The target is a DUF306 domain-containing protein from Mucispirillum.

Target sequence: MKKLILSAVLLSLFIFGCKAGNMEEVINKKEYRLATNPKITIGFDNGSVFGSSGVNSYTGSYSIKNGSITFGNMGSTMMMGLEEDMDNETKYLSSLKESLPVKLDKDNNLLIGEYLFIPREK

Starting binder, a nanobody, with residues numbered sequentially along the chain: QVQLQESGGGLVQPGGSLRLSCAASGSTISILSMGWYRQAPGKQRELVAAIYPDGSTDYADSVKGRFTISRDNAKNTVYLQMNSLKPEDTAVYYCTAKDFSRPPYYWGQGTQVTVSS

Predicted complex (target, then binder):
């Protein structure tokens, strides 16, 4: 189990040089939903990040360097909602204040820190 | 940073009225979204009413036509006027606030409303 512990993202990047474009190019113009809570989404558009945090919409900037993603200039709408959704939103948005490891797996799912994001079919 | 203090709760008979107040400090309520939640025994907190910076409001279906949220920016205070009270309105009422740039919602300590004969 620990052999090939290189994440599916790292292994994918290492083995299949056909994804030799950087991760930013792969995720650009794409949107994802969180596997554990599909009310939470993340999308990328030419240096901007956006999505739903469950209750609110958010926007900001992002950069990817050395396998880590960093977010900045974050803002959100100011809606009231279900308490559980507000708690989950707070936890999610607070986690984005840190630089986080970012990886793609073999199915193009996006792992940011502990969050597994599934590509949204439009 | 934002502190919220509720007042105006109490015991009231069915059909009666109460006005709750939420005094805010640490920010100006005109730039905040403000709301009232309530928690009945054994239940989760539920949204009762919200008022947004543009003056628009939201209400739970169970309170529409009976409750009115309002604000007084000069007193930095949000109100919940509760009319035609029912036993089902018995709960602790919490004031909450959200600003634009910060993830957490702010919460008051709560005020008890009891509707009973």
């Amino acid at each position: 189990m620990k052999k090939l512990i290189l994440s599916a993202v790292l292994l994918s990047l290492f083995i299949f040089g056909c994804k030799a474009g950087n991760m930013e190019e792969v995720i650009n113009k794409k949107e994802y939903r969180l596997a554990t809570n599909p009310k939470i989404t993340i999308g990328f558009d030419n240096g901007s990040v956006f999505g739903s945090s469950g209750v609110n919409s958010y926007t900001g900037s992002y950069s990817i360097k050395n396998g880590s993603i960093t977010f900045g200039n974050m803002g959100s709408t100011m809606m009231m909602g279900l308490e559980e959704d507000m708690d989950n939103e707070t936890k999610y948005l607070s986690s984005l204040k840190e630089s986080l490891p970012v990886k793609l797996d073999k199915d193009n799912n996006l792992l940011i820190g502990e969050y597994l994001f599934i590509p949204r079919e439009k | 940073q934002v502190q919220l203090q509720e007042s105006g709760g109490g015991l009231v008979q069915p059909g009666g009225s109460l006005r709750l107040s939420c005094a805010a400090s640490g920010s100006t309520i005109s730039i905040l979204s403000m709301g009232w939640y309530r928690q009945a025994p054994g239940k989760q907190r539920e949204l009762v009413a919200a008022i947004y910076p543009d003056g628009s409001t939201d209400y739970a279906d169970s309170v529409k036509g009976r409750f009115t949220i309002s604000r007084d920016n000069a007193k930095n205070t949000v109100y919940l006027q509760m009319n035609s009270l029912k036993p089902e309105d018995t709960a602790v009422y919490y004031c909450t606030a959200k600003d634009f740039s910060r993830p957490p919602y702010y919460w008051g300590q709560g005020t008890q409303v009891t509707v009973s004969s």

All the structures and binding outcomes described here were computed by models; none was measured in a laboratory.

## Step 1: T96V

The mutation T96V, in CDR3 of the binder, was predicted to improve binding over the starting design. T96 had rested against the target's M80, and V96 kept that same contact. The exchange replaced a polar hydroxyl with a methyl group at nearly constant size. A likely reason for the gain is that a fully nonpolar side chain suits the methionine better than one carrying a hydroxyl. V96 was carried forward into the working design.

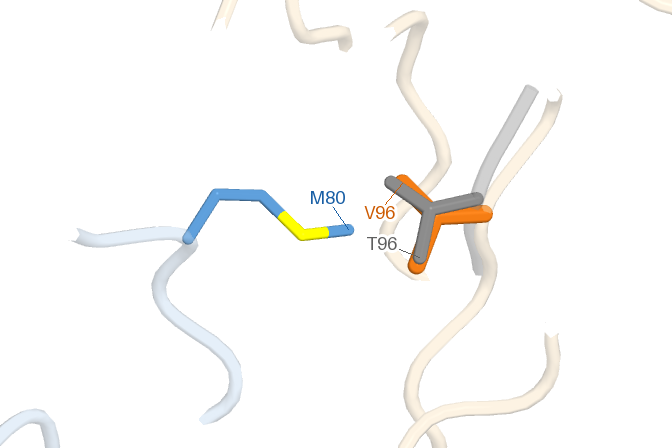
Close-up of T96V, with the old side chain in gray, the new one in orange and the target's M80 in blue. Only one of the repeated predictions is pictured each time, with dashes for its possible hydrogen bonds; a bond that most other predictions lack is treated as absent in the text.

## Step 2: Y105W

Y105W, also in CDR3, scored far below the working design. The side chain of Y105 had hydrogen-bonded to the target's N56 and E89 and to the backbone of M79, while its ring lay against M80 and M86. W105 kept only the contact with M86. Nearby, the binder's F100 gained contact with M78 but lost its backbone-to-backbone hydrogen bond with S76, and W107 moved from M86 to E83. Tryptophan is aromatic too, so the loss probably reflects the missing polar contacts and the poorer fit of a larger ring. Y105 was retained.

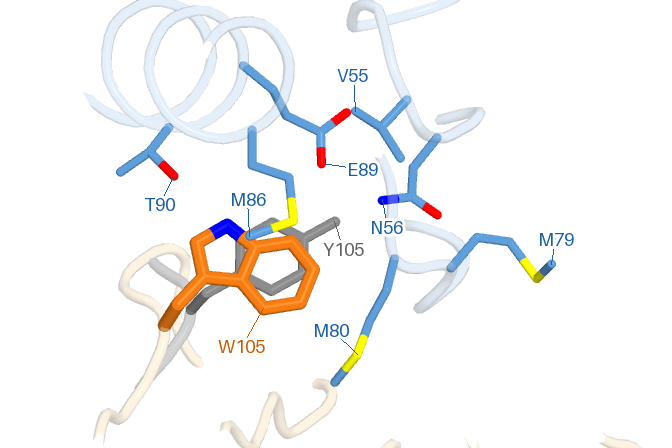
Close-up of Y105W with the target's N56, M79, M80, M86 and E89 among the residues drawn.

## Step 3: F100Q + Y105W

This step paired F100Q with Y105W, both in CDR3, and predicted binding was again far weaker than for the working design. F100 had sat against the target's G75 and S76, with a backbone-to-backbone hydrogen bond to S76. Q100 touched M78 instead, and that backbone bond was gone. W105 once more reached only M86, without the hydrogen bonds of Y105. The binder's R102 gained contact with K97, and W107 with E83. Since Y105W alone had been about as damaging, it may account for much of the drop, but the pair does not show what F100Q did by itself. Neither mutation was kept.

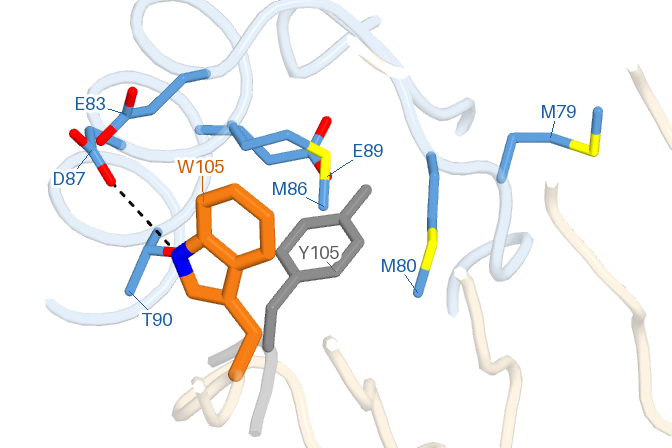
Close-up of Y105W, made together with F100Q, with the target's M79, M80, E83, M86 and E89 among the residues drawn.

## Step 4: F100M

F100M was predicted to stabilize the complex relative to the working design. The aromatic ring of F100 had lain against the target's G75 and S76. M100 left those contacts and settled on M78, while the backbone-to-backbone hydrogen bond with S76 stayed in place. The improvement plausibly comes from matching a flexible, nonpolar side chain to the target's own methionine without disturbing the backbone bond. M100 joined V96 in the working design.

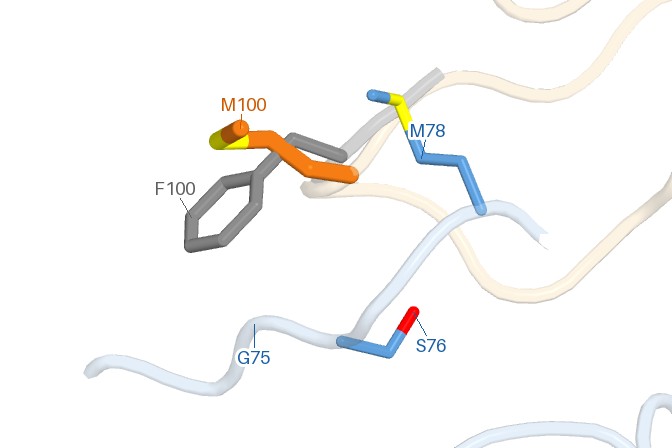
Close-up of F100M with the target's G75, S76 and M78.

## Step 5: P103V

P103V, toward the end of CDR3, was predicted to impair binding. P103 had made a backbone hydrogen bond to the target's T90 and rested against L93, S94 and K97. V103 lost nearly all of this, keeping only a marginal contact with K97. Some new contacts appeared nearby: the backbone of the binder's S101 hydrogen-bonded to S76, and R102 touched M74 and L93. These apparently did not compensate. Valine is nonpolar like proline, so a nonpolar side chain alone does not seem to be enough here. P103 stayed.

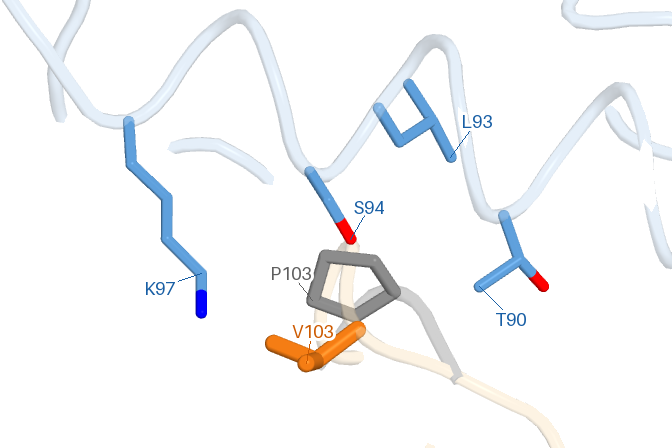
Close-up of P103V with the target's T90, L93, S94 and K97.

## Step 6: Y105L

With Y105L, predicted binding was far weaker than for the working design. L105 still touched the target's M86, but contact with M80 disappeared, as did the hydrogen bonds to N56, E89 and the backbone of M79. The binder's Y37 and W107 also came away from M86, and P103 from S94, while P103 and P104 gained contact with T90. Leucine is nonpolar and has neither a ring nor a hydroxyl, which probably explains why it could not stand in for tyrosine. The working design kept Y105.

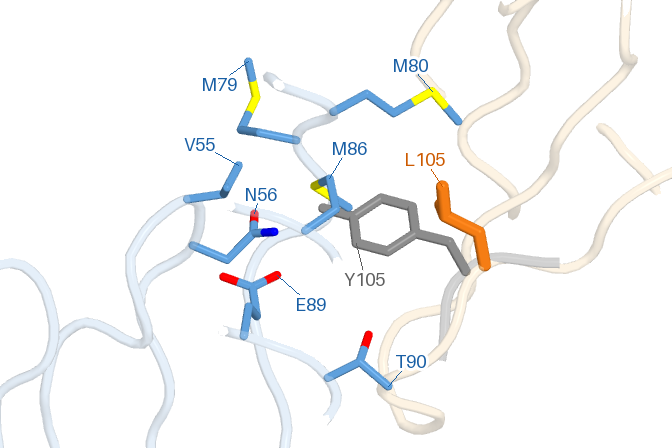
Close-up of Y105L with the target's N56, M79, M80, M86 and E89 among the residues drawn.

## Step 7: P53A + P103D

P53A in CDR2 and P103D in CDR3 were made together, and the double mutant scored below the working design. P53 had rested against the target's M78, which the smaller A53 hardly reached. At position 103, the aspartate formed a salt bridge with K97, but the backbone hydrogen bond to T90 and the contacts with L93 and S94 were lost. The binder's R102 gained contacts with M74 and K97 and a hydrogen bond to the backbone of L96. The new charge pairing seems not to have repaid what was given up, although the share of each mutation cannot be separated. Both prolines remained.

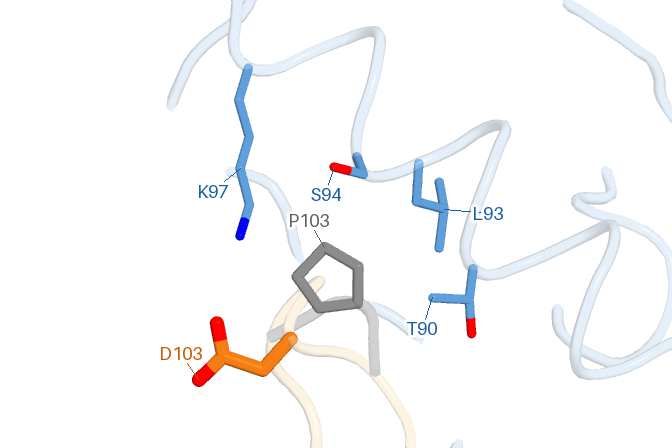
Close-up of P103D, made together with P53A, with the target's T90, L93, S94 and K97.

## Step 8: M100Q + P104S

M100Q and P104S, both in CDR3, together gave a design that scored above the working one. Q100 preserved what M100 had: contact with the target's M78 and the backbone-to-backbone hydrogen bond with S76. P104 had scarcely met T90, whereas S104 made a fuller contact with it. A small polar serine may suit the neighboring threonine, but the two mutations were not tested apart, so the gain belongs to the pair. Q100 and S104 were carried forward alongside V96.

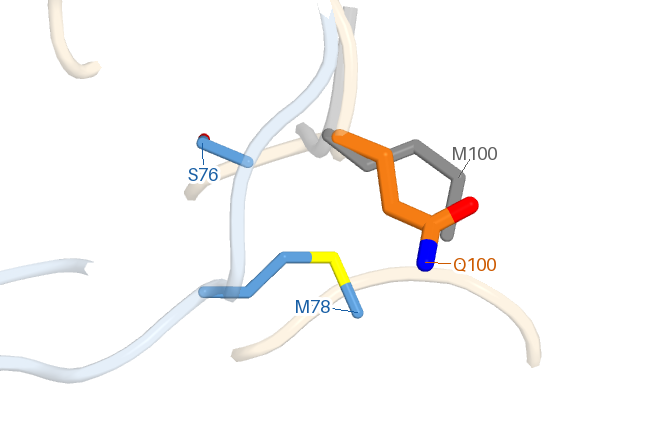
Close-up of M100Q, made together with P104S, with the target's S76 and M78.

## Step 9: D99S

D99S, in CDR3, left predicted binding about where it was. D99 had only grazed the target's S76 and M78, and S99 did the same. The binder's R102 came near K97, placing like charges close together, yet the overall prediction hardly moved. Removing a negative charge probably mattered little because this side chain was never much engaged with the target. D99 was kept.

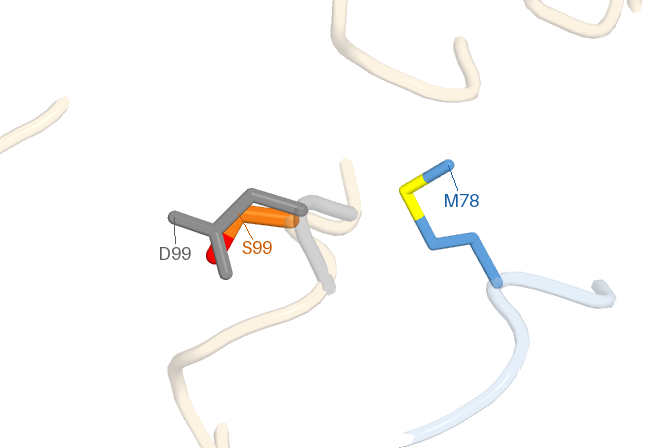
Close-up of D99S with the target's M78.

## Step 10: Y105F

Y105F scored below the working design, a plain loss but a smaller one than either tryptophan or leucine had caused at this position. In the working design, Y105 hydrogen-bonded to the target's N56 and to the backbone of M79. F105 lost those bonds but still lay against M80 and M86. Phenylalanine is essentially tyrosine without the hydroxyl, so this comparison suggests that the hydroxyl contributes to predicted binding beyond what the ring provides. Y105 stayed in the working design.

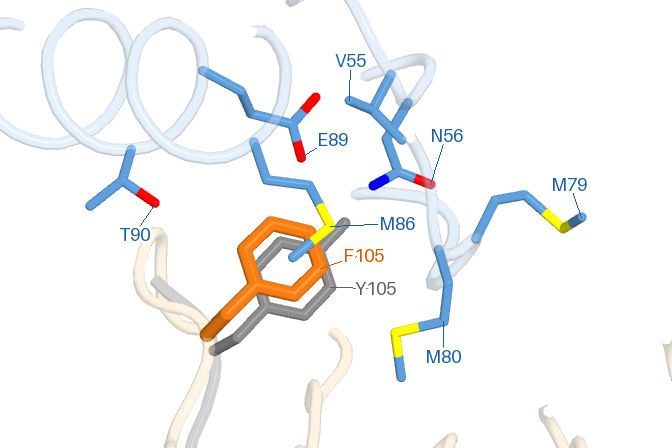
Close-up of Y105F with the target's N56, M79, M80, M86 and E89 among the residues drawn.

## Step 11: G35Q

G35Q, in CDR1, was predicted to weaken binding severely. G35 had made only slight contact with the target's M80. For the glutamine variant, the model did not settle on a reliable placement against the target, so there are no new contacts to interpret. One possible reason is that a long polar side chain does not fit where glycine had none, but the contacts cannot confirm it. G35 was retained.

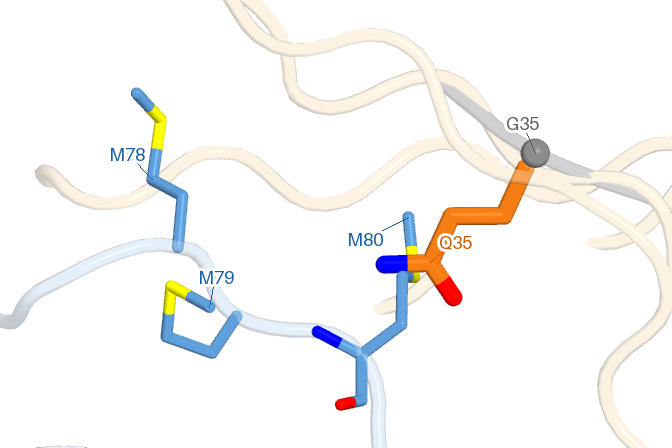
Close-up of G35Q, with the variant laid onto the earlier design's pose, and the target's M78, M79 and M80.

## Step 12: Q100F + P103Y

The CDR3 pair Q100F and P103Y was predicted to destabilize the complex strongly. F100 lay against the target's G75, S76 and M78, but the backbone-to-backbone hydrogen bond that Q100 had made with S76 was lost. Y103 kept the backbone hydrogen bond to T90 and the contacts with L93, S94 and K97, and added M74. Elsewhere, the binder's R45 lost its backbone hydrogen bond to E83, and W107 gained contact with that residue. The lost backbone bonds may have outweighed the added aromatic contact, but the pair leaves each mutation's part unresolved. Q100 and P103 were kept.

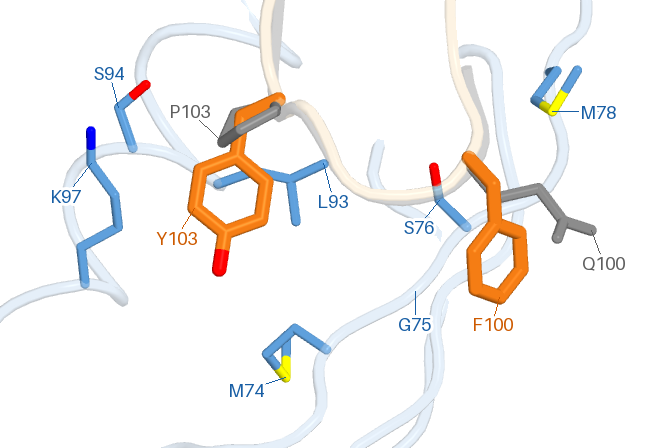
Close-up of Q100F and P103Y with the target's M74, G75, S76, M78, L93, S94 and K97.

## Step 13: M34I + P103Y

M34I in CDR1 joined P103Y in CDR3, and predicted binding was weaker than for the working design. Position 34 only brushed the target's M80 before and after. Y103 preserved the backbone hydrogen bond to T90 and the contacts with L93, S94 and K97. The changes lay elsewhere: hydrogen bonds were lost from the backbone of R45 to E83, from K98 to S76, and between the backbones of Q100 and S76, while W107 gained contact with E83. These indirect losses may explain the result, though they cannot be assigned to one mutation. M34 and P103 remained.

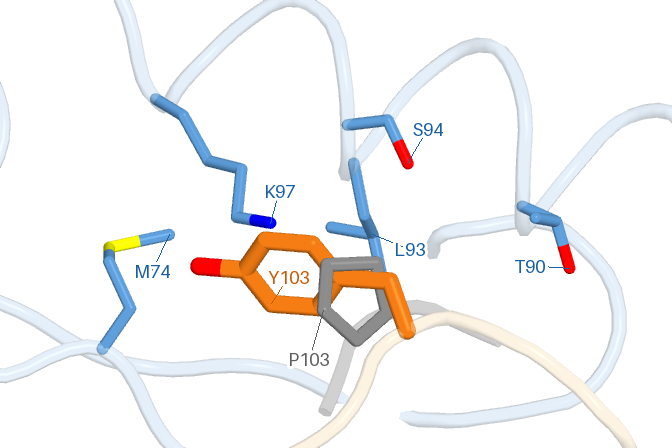
Close-up of P103Y, made together with M34I, with the target's M74, T90, L93, S94 and K97.

## Step 14: Y52N + Y105R

Y52N in CDR2 and Y105R in CDR3 together scored far below the working design. Y52 had rested against the target's M79, and Y105 had combined its hydrogen bonds to N56 and the M79 backbone with contact on M80 and M86. No dependable position against the target was predicted for the double mutant, so its contacts cannot be compared. Replacing two aromatic side chains with polar or charged ones probably suited this methionine-rich surface poorly. Both tyrosines were kept.

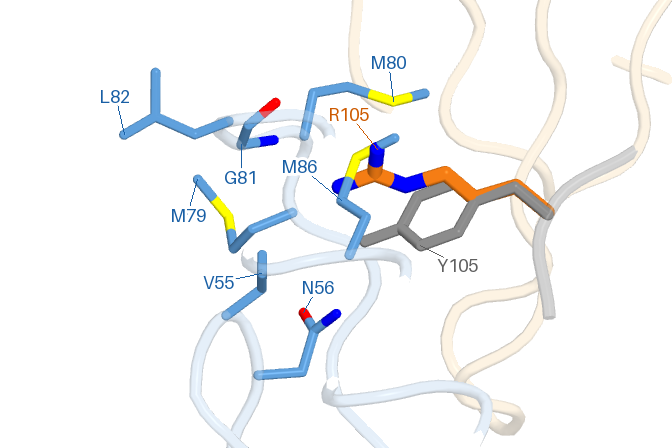
Close-up of Y105R, made together with Y52N and laid onto the earlier design's pose, with the target's N56, M79, M80 and M86 among the residues drawn.

## Step 15: Y105I

Y105I was predicted to impair binding by a wide margin. I105 touched the target's M86 but lost M80 and the hydrogen bonds to N56 and the M79 backbone. Around it, the binder's Y52 gained a hydrogen bond to the backbone of M80, and K98 gained contact with M80 and a salt bridge with E89. Against that, Y37 left M80, R45 lost its backbone hydrogen bond to E83, and K98 lost its hydrogen bond to S76. As with leucine, a nonpolar side chain lacking both ring and hydroxyl was probably a poor substitute. Y105 stayed.

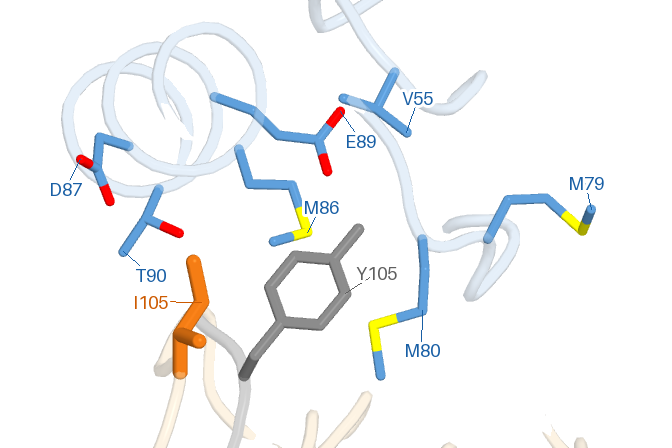
Close-up of Y105I with the target's M79, M80, M86 and E89 among the residues drawn.

## Step 16: S33Y + Y105F

S33Y in CDR1 was combined with Y105F in CDR3, and the pair scored far below the working design. S33 had hydrogen-bonded to the backbone of the target's M78 and touched its side chain; Y33 lay against M78 and M80 without that bond. F105 met M80, E83 and M86. The whole binder shifted, costing Y37 its contact with M86, R45 its salt bridge with E83, and P53 its contact with M78, while Y52 gained a hydrogen bond to the M80 backbone. Y105F alone had done less harm on the same working design, so the bulkier Y33 probably added to the damage. Neither mutation was adopted.

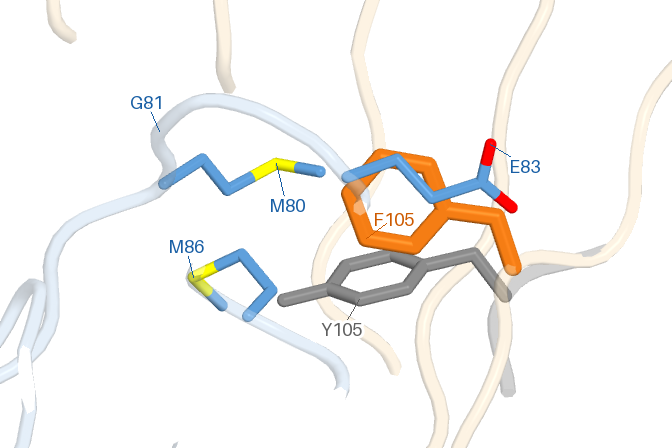
Close-up of Y105F, made together with S33Y, with the old binder laid onto the new pose and the target's M80, G81, E83 and M86.

## Step 17: D99G

D99G produced essentially no change in predicted binding. Like D99, G99 only skimmed the target's S76 and M78. Removing the side chain altogether had as little effect as the earlier serine, which suggests that this position contributes little through its side chain. D99 was kept.

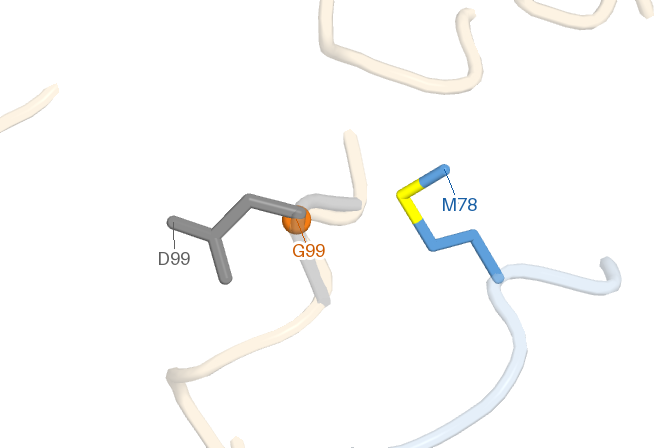
Close-up of D99G with the target's M78.

## The final design

The best design overall was the one reached at step 8, carrying T96V, F100Q and P104S relative to the start. Its predicted binding was far stronger than that of the starting design, and its interface was modelled with confidence.

Final sequence: QVQLQESGGGLVQPGGSLRLSCAASGSTISILSMGWYRQAPGKQRELVAAIYPDGSTDYADSVKGRFTISRDNAKNTVYLQMNSLKPEDTAVYYCVAKDQSRPSYYWGQGTQVTVSS

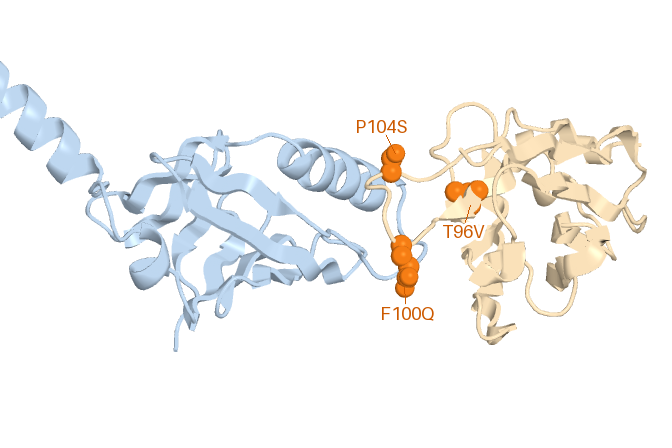
The whole final complex, with the target in pale blue, the binder in pale orange and the side chains that differ from the start shown as orange spheres.

## What this target wants from a binder

The predictions favor a binder that covers the target's methionine-rich surface with well-fitted nonpolar and aromatic side chains while keeping specific hydrogen bonds. Position 105 was the clearest case. Tyrosine was preferred there, pairing ring contact on M80 and M86 with hydrogen bonds to N56 and the M79 backbone. Phenylalanine lost less than tryptophan, leucine or isoleucine; arginine also fared badly, though only alongside Y52N.

At position 96, valine was favored over threonine against M80. Position 100 accepted a flexible side chain that reached M78 and kept the backbone bond to S76: methionine beat phenylalanine, and glutamine did well together with S104. Proline was the best choice seen at 103, beside T90, L93, S94 and K97. Valine was worse there, and aspartate and tyrosine appeared only in weaker combinations, so their own effects are less certain.

Small residues looked preferable at 33 and 35 in CDR1, with the case at 33 resting on a combined change. Position 99 tolerated serine or glycine and offered little to gain from those changes. R45, facing E83, and Y37, L47, A50, K98 and W107 also formed part of the modelled interface, but none was mutated, so their importance remains an inference from contacts alone.